The surface of the bacterial mRNA interferase HigB that this binder covers is mostly beta strands, with loops and parts of helices around the edges. Hydrophobic side chains and histidines lie across it, among positively charged lysines and arginines. The binder is an 80-residue miniprotein that meets this surface chiefly with its first and third helices and the loop after helix 1.

Target sequence: MKVHLIKKQSIEDYVVKNARARASFEIWLSILKRADWNEPSEIVSTFNKADIIGKGTNRVVFNIAGNNYRMICKYHFGATRVHLFIQWIGTHAEYTKLCNEGKQFDINNY

Starting binder: PPPVDFEMARMFIDYLRRGGENDFFDDEEARRRRGGSLSPAARALRAEIMRWLQVNLTAAAPTSPEARRLLRAYRAVASQ

Folding the sequences together gives this model.
């Protein structure tokens, strides 16, 4: 199944404020556009450093620009598409703080 | 059955309010038409989202005020 991203505007809003991230997010988007997933493990097959964070939350964390940025998404395998919902974008340091507080499982900025 | 993900339902309703705009799928033809006619893939995506909302919100509505509120919002969009 092809991916339905909700929503690309969230990435644009972030990279306007964090211009150094733009090229790396565009690479991520180009890879995502070609993805064809039928189960959650294929997300990690496509993005080898992605982390499915468990607790039945259907959340995955992507590494963007190596260790510079993290993006938390929620996934849903629908009938015709994989729906991918952007929940949070930030730096690696901000993500570490979220994890120390246990917030990676339920934070939603979008 | 598992509880309905109301955040996901809200995000789907917001997608439908935008006229079912596809953010970056291989539906470039639909984007180029500026809301004229949808590609078969874009129509299938819209139909999947509408079916999911109808089924899940209706099932949750008897016991959930949030489901009832979202179902009203969905019906308002679907009647457009």
């Amino acid at each position: 199944m092809k991916v339905h991203l909700i929503k690309k505007q969230s990435i644009e809003d972030y990279v306007v404020k964090n211009a150094r991230a733009r090229a790396s997010f565009e690479i991520w988007l180009s890879i995502l556009k070609r993805a064809d997933w039928n189960e959650p493990s294929e997300i990690v097959s496509t993005f080898n450093k992605a982390d499915i964070i468990g607790k039945g939350t259907n959340r995955v964390v992507f590494n963007i620009a190596g260790n510079n940025y993290r993006m938390i998404c929620k996934y849903h395998f629908g009938a015709t598409r994989v729906h991918l919902f952007i929940q949070w974008i930030g730096t690696h340091a901000e993500y570490t703080k979220l994890c120390n507080e246990g917030k990676q499982f339920d934070i939603n900025n979008y | 059955p598992p509880p309905v993900d109301f955040e996901m339902a809200r995000m789907f309703i917001d997608y439908l309010r935008r006229g079912g705009e596809n953010d970056f799928f291989d539906d470039e033809e639909a984007r180029r038409r500026r809301g004229g006619s949808l590609s078969p893939a874009a129509r299938a995506l819209r139909a999947e989202i509408m079916r999911w909302l109808q089924v899940n919100l209706t099932a949750a509505a008897p016991t959930s005020p949030e489901a009832r509120r979202l179902l009203r919002a969905y019906r308002a969009v679907a009647s457009q």

Every structure and binding outcome here is predicted by computer, and none has been measured. Each design makes one or two replacements in the template, meaning the best binder so far, and is compared with it.

We begin with F12→D/D27→L, and computed binding goes down sharply. In the template, F12 on helix 1 rests against the target's I6, H83 and F85, while D27 in the loop forms a salt bridge with the target's R81. The new design cannot be placed on HigB with confidence. Putting a charge in a largely hydrophobic patch is a likely cost, but the acid that paired with R81 disappears at the same time.

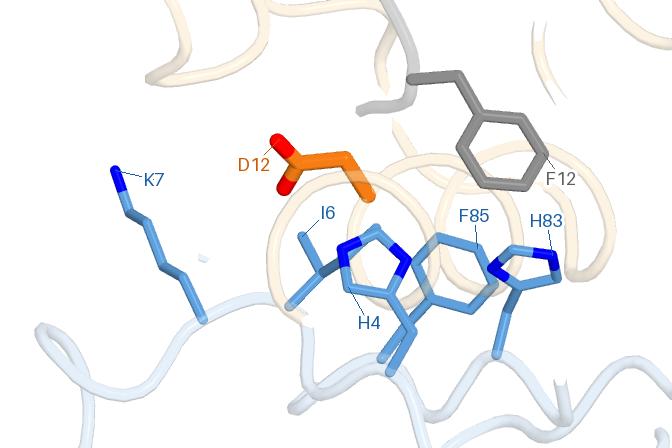
F12→D laid onto the template's pose, with the old side chain in gray, the new one in orange and target residues, including I6, H83 and F85, in blue. Here and below, any dashes link polar atoms that lie close in one sampled model; the text follows the consensus of the predictions, so the two can differ.

With D5→Q/L45→H, predicted affinity is lower. The binder's D5, in the loop before helix 1, pairs with HigB's K74, and L45 on helix 3 lies against HigB's H4 and R81. Glutamine lacks the charge for that salt bridge, and histidine puts a polar ring where leucine was. No reliable complex emerges to show which matters more.

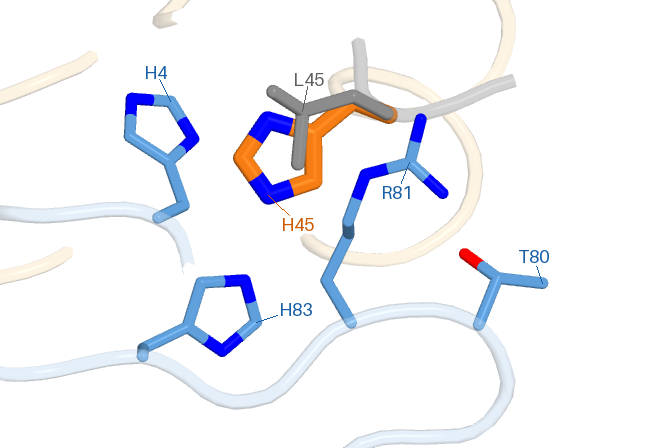
L45→H beside the target's H4, T80, R81 and H83.

The single replacement D23→M sends computed binding far down. This loop aspartate only grazes the target's L5, yet with methionine there the binder has no dependable docking position. The contacts do not explain so large a loss. One possibility is that aspartate helps set the shape of the loop, as it often does in turns.

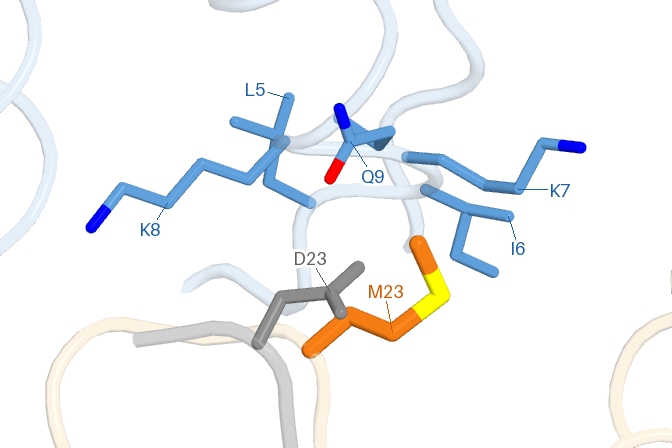
D23→M next to the target's stretch from L5 to Q9.

Next comes M11→L/F24→A, for which predicted affinity is higher. On helix 1, M11 touches the target's I6 and F85, whereas leucine keeps F85 and meets K74. In the loop, F24 reaches the target's L5, L32 and K33, while the much smaller alanine sits against L5 and K8.

The neighbors adjust too. The binder's E7 and M8 now lean on HigB's K74 and F12 trades HigB's I6 for H76, while E7 loses a hydrogen bond to the target's N108 and F25 leaves the target's V3. This suggests that the binder settles into a somewhat different seat, though neither replacement can take the credit alone. The design becomes the template.

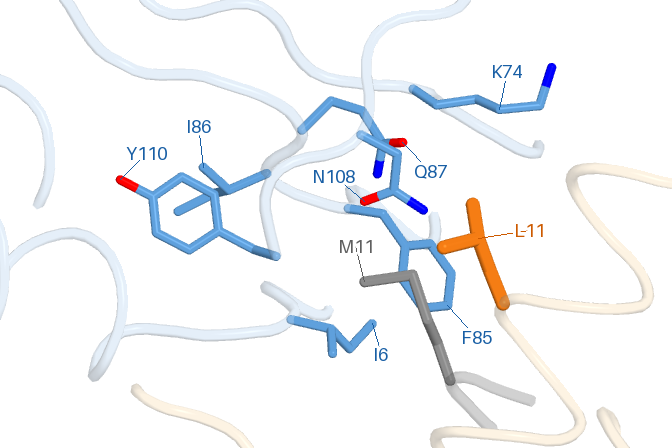
M11→L among target residues including I6, K74, F85 and Q87.

For E48→I/I49→L, both on helix 3, computed binding drops steeply. The template's E48 hydrogen-bonds to the backbone of the target's A79 and T80 and to the side chains of T80 and H83, and its neighbor I49 touches that same histidine. An isoleucine side chain can make none of those bonds, which plausibly explains why the model finds no convincing fit. The milder change to leucine may also contribute.

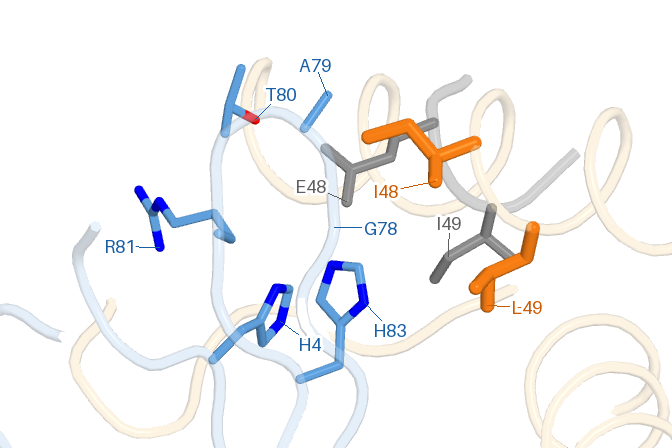
E48→I/I49→L near the target's H83 and its loop from G78 to R81.

E21→L/I49→R gives a lower predicted affinity. Position 21, in the binder's loop, has no steady contact with either side chain. Arginine at 49 stays against the target's H83 and adds a hydrogen bond to it, but the binder's E48 loses its own bonds to H83 and the T80 backbone, and L45 slips off the target's H4. The arginine may be gaining its bond at its neighbor's expense.

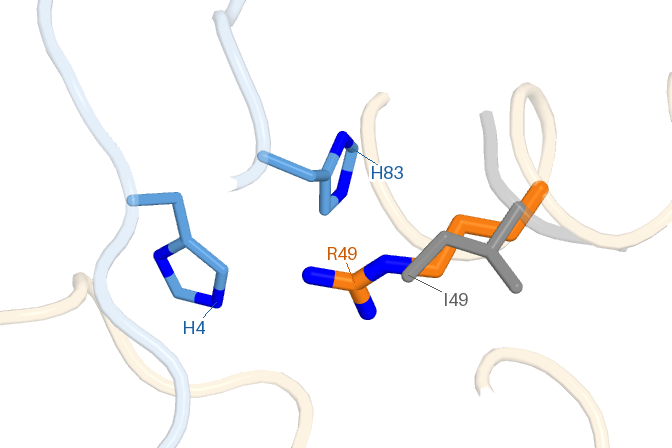
I49→R with the target's H4 and H83.

When the design carries D26→W/L45→E, computed binding stays about level. Neither aspartate nor tryptophan at loop position 26 engages HigB consistently. Glutamate at 45 keeps leucine's contacts with the target's H4, R81 and H83, adding hydrogen bonds to both histidines and a salt bridge to the arginine. Meanwhile the binder's D23, which pairs with R81 in this template, gives it up and moves to the target's K8, and the loop loses some hydrophobic contact. Gains and losses may simply cancel, and the template is kept.

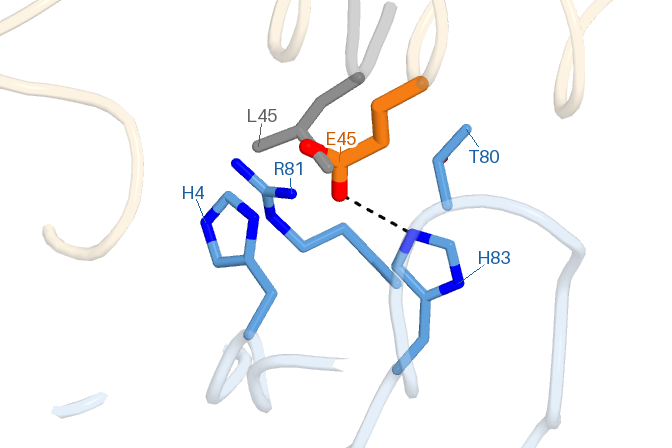
L45→E alongside the target's H4, T80, R81 and H83.

With A41→R/L45→I, computed binding goes up by a wide margin. Alanine at 41, on helix 3, has no lasting contact with HigB, but arginine is long enough to hydrogen-bond to the backbone of the target's V3, despite coming near the like charge of the target's R81. Isoleucine at 45 touches only H4 among leucine's former partners. In the loop, F25 gains the target's L5 and D23 loses its salt bridge.

A new backbone anchor is an appealing explanation, although the branched shape of isoleucine could also help the helix sit well. Both replacements go into the template.

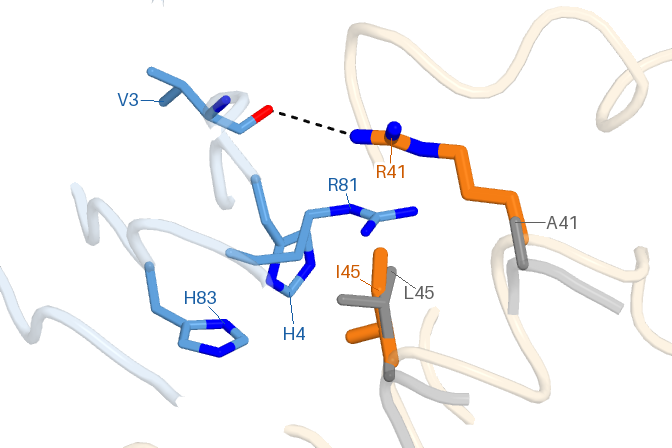
A41→R/L45→I facing the target's V3, H4, R81 and H83.

M8→Q leaves predicted affinity essentially unchanged. Methionine on helix 1 lies across the target's K74, H76 and F85. Glutamine holds the first two and loses F85, and the binder's W52 loses a hydrogen bond to H76. A neutral side chain of similar length seems to be an adequate substitute, but the template retains methionine.

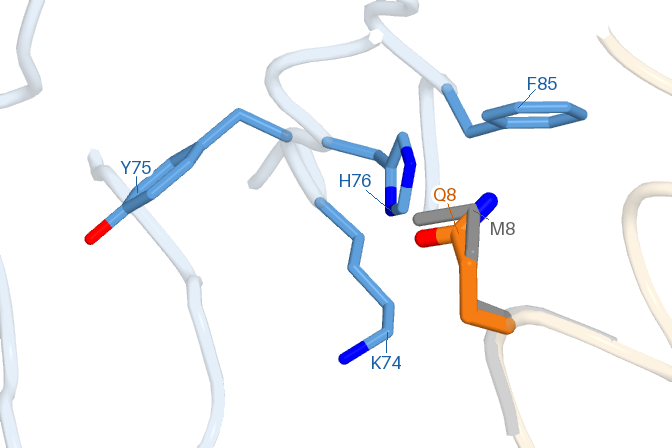
M8→Q near the target's K74, Y75, H76 and F85.

After F25→L, computed binding is much the same. The loop phenylalanine nestles among the target's L5, L29, L32 and K33, and leucine covers a similar patch, exchanging L29 for V3. The binder's N22 also picks up a hydrogen bond to the backbone of HigB's Q9. The patch appears to accept a hydrophobic side chain with or without a ring. This replacement is not carried forward.

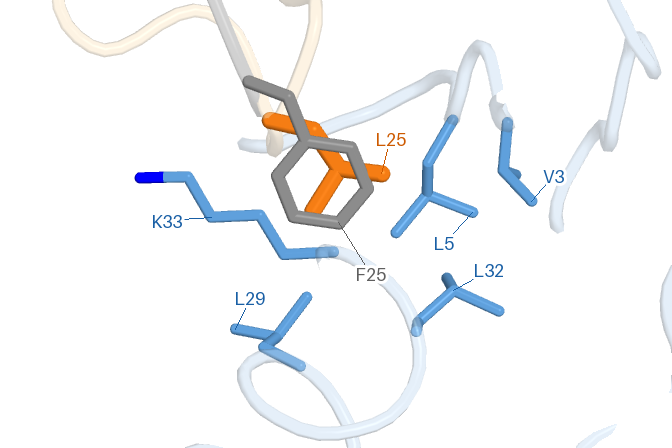
F25→L amid the target's V3, L5, L29, L32 and K33.

The replacement E21→M raises predicted affinity. Both glutamate and methionine merely brush the target's I6, and the only other change is that the binder's F25 loses touch with the target's L5, so the contacts offer no explanation. An effect on the loop's preferred shape is conceivable. M21 joins the template.

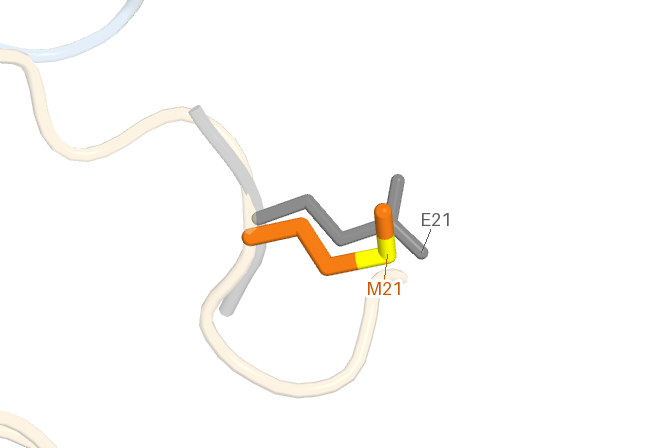
E21→M on the binder, with no target residue close enough to be drawn.

For E7→W/N22→I, predicted affinity is far lower. E7 on helix 1 forms salt bridges with the target's R59 and K74. Tryptophan gives up both, though it lies against the target's K74, D106 and N108 and hydrogen-bonds to Q87. In the loop, N22 rests on HigB's K7 and makes a backbone-to-backbone hydrogen bond with K8, while isoleucine hardly reaches L5 and K7. The tryptophan's new contacts apparently cannot make up for the lost charge pairs, the loosened loop, or both.

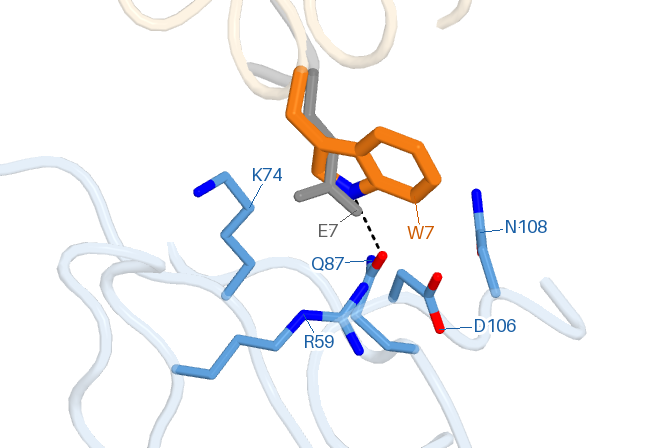
E7→W with the target's R59, K74, Q87, D106 and N108.

Two neighboring loop replacements, N22→Q/D23→M, bring computed binding down heavily. Glutamine is only one carbon longer than asparagine, yet it lacks the backbone bond to the target's K8 and just skims K7. Methionine loses the contact that D23 now makes with the target's H4. The binder's A24 also parts from HigB's L5, backbone hydrogen bond included. Together with the earlier result for D23→M alone, this suggests that the short polar residues hold the loop in a shape whose backbone can pair with HigB.

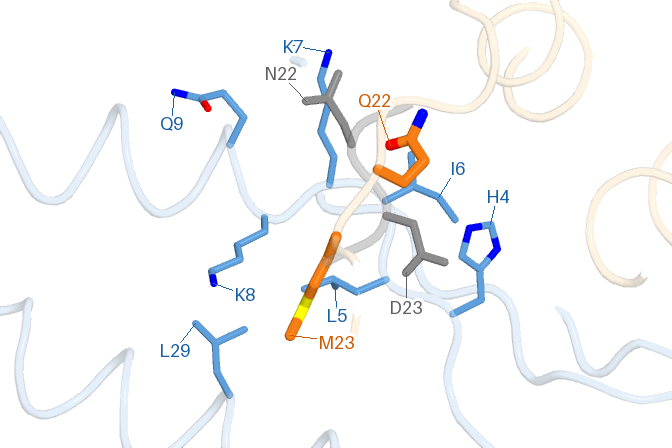
N22→Q/D23→M along the target's stretch from H4 to Q9, with L29 also drawn.

With F12→R/E48→R, predicted affinity falls a long way. The template's F12 sits against the target's H76, H83 and F85, and E48 hydrogen-bonds to the target's A79, T80 and H83. Arginine would bring a charge into the first site and cannot accept hydrogen bonds as glutamate does in the second, on a surface already rich in positive residues. Either could be enough, and the binder's placement is too uncertain to say more.

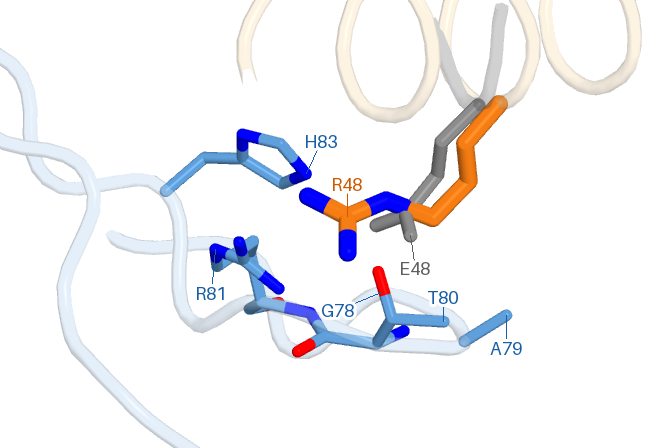
E48→R laid onto the template's pose, by the target's G78, A79, T80, R81 and H83.

R18→N/I45→N makes little difference to computed binding. R18 on helix 1 touches the target's K7, bringing like charges together, and asparagine drops both the contact and the presumed repulsion. At 45, asparagine keeps the target's H4 but not R81, which isoleucine also reaches in this template. Elsewhere, L11 gains HigB's Q87 and F25 regains HigB's L5. Position 45 seems not to require a hydrophobic side chain, at least in this pairing. The template stands.

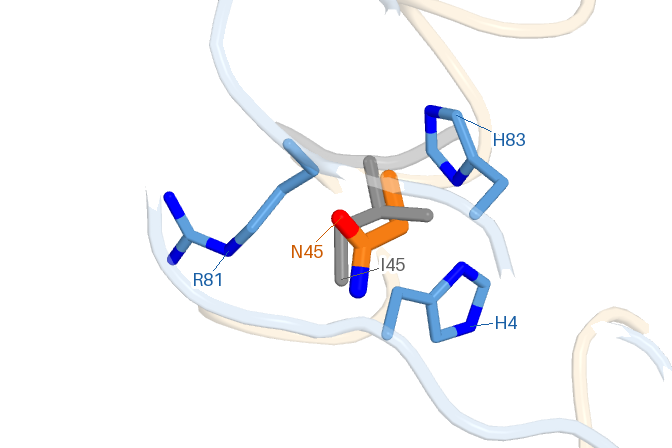
I45→N next to the target's H4, R81 and H83.

The pair M8→D/I49→H has a much lower predicted affinity. Aspartate puts a short, charged side chain where methionine spans the target's K74, H76 and F85, and histidine puts a polar ring where I49 meets the target's H83. No trustworthy arrangement of the two proteins is found. Lost hydrophobic contact is a reasonable guess on either helix.

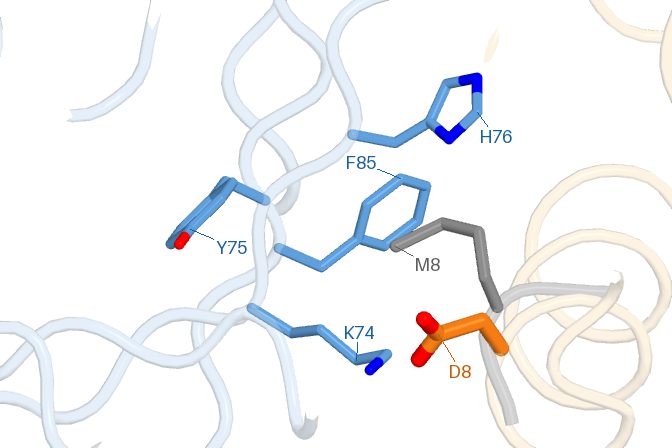
M8→D laid onto the template's pose, near the target's K74, H76 and F85.

With M8→E/A24→V, computed binding goes down steeply. Glutamate keeps the target's K74 and H76 and hydrogen-bonds to the latter, but loses F85. Valine still touches the target's L5 and K8, without alanine's backbone bond to L5, and the binder's R41 loses its bond to HigB's V3. Since glutamine at 8 also gives up F85 at no clear cost, the likelier causes are the added negative charge, a branched residue distorting the loop, or the two together.

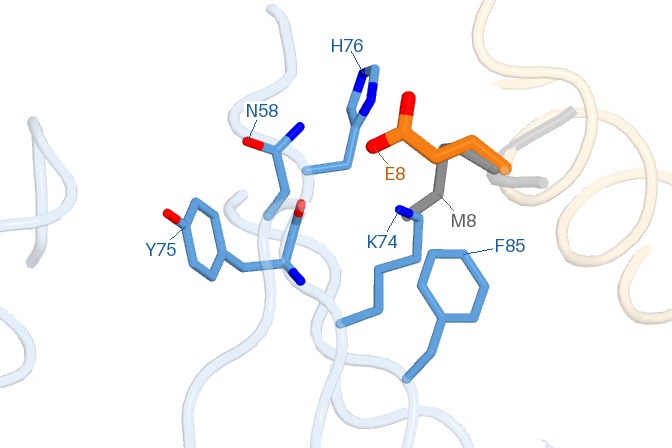
M8→E among the target's N58, K74, Y75, H76 and F85.

On its own, I45→M makes predicted affinity far lower. Methionine touches the same target residues as isoleucine, H4 and R81, so the local contacts do not account for it. Further off, the binder's N22 loses its backbone bond with the target's K8, even as Y15 gains a hydrogen bond to the target's H4 and F25 regains L5. Methionine may shift how the binder sits, but length alone is an unlikely cause, since glutamate is tolerated here in an earlier pairing.

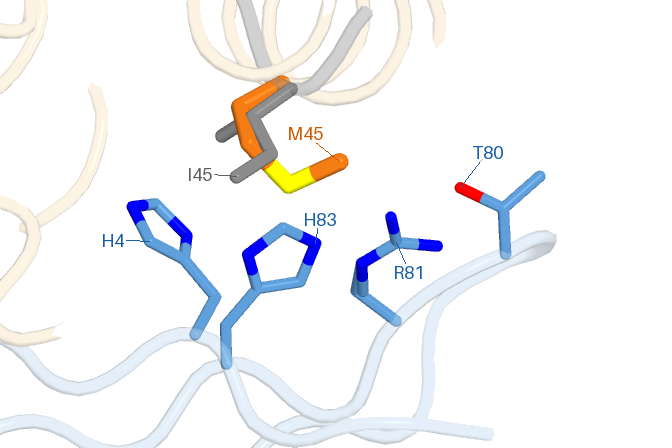
I45→M beside the target's H4, T80, R81 and H83.

The best design overall is the template carrying M11→L/E21→M/F24→A/A41→R/L45→I. Its predicted affinity is far higher than that of the starting binder, and its interface is modelled with confidence.

Final binder: PPPVDFEMARLFIDYLRRGGMNDAFDDEEARRRRGGSLSPRARAIRAEIMRWLQVNLTAAAPTSPEARRLLRAYRAVASQ

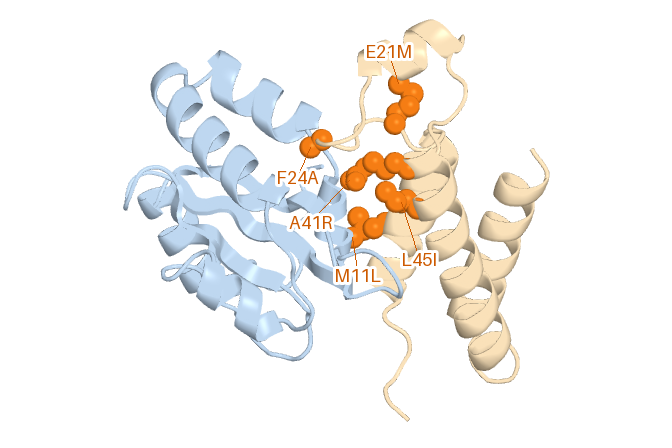
The whole final complex, with HigB in pale blue, the binder in pale orange and the side chains that differ from the start as orange spheres.

On helix 1, the predictions favor uncharged, mostly hydrophobic side chains over HigB's strands. The binder's M8, L11, F12 and Y15 gather around the target's F85, and glutamine is acceptable at 8. Beside them, the acids D5 and E7 pair with the target's K74, and E7 with R59 as well. On helix 3, the favored set is glutamate at 48 for the target's A79, T80 and H83, isoleucine at 49 against H83, W52 against the target's H76, and arginine at 41 combined with isoleucine at 45 near the target's V3 and H4.

In the binder's loop, they favor methionine at 21 and the small residues N22, D23 and A24, where the backbone bonds to the target's L5 and K8, followed by phenylalanine or leucine at 25 for the patch around the target's L32. The clearest things to avoid are methionine at 23 or 45, each of which sharply lowers computed binding by itself. Charges at 8 or 12, valine at 24 and the replacements tried at 5, 7, 22, 27, 48 and 49 also appear only in designs with lower predicted affinity, though always alongside a second change.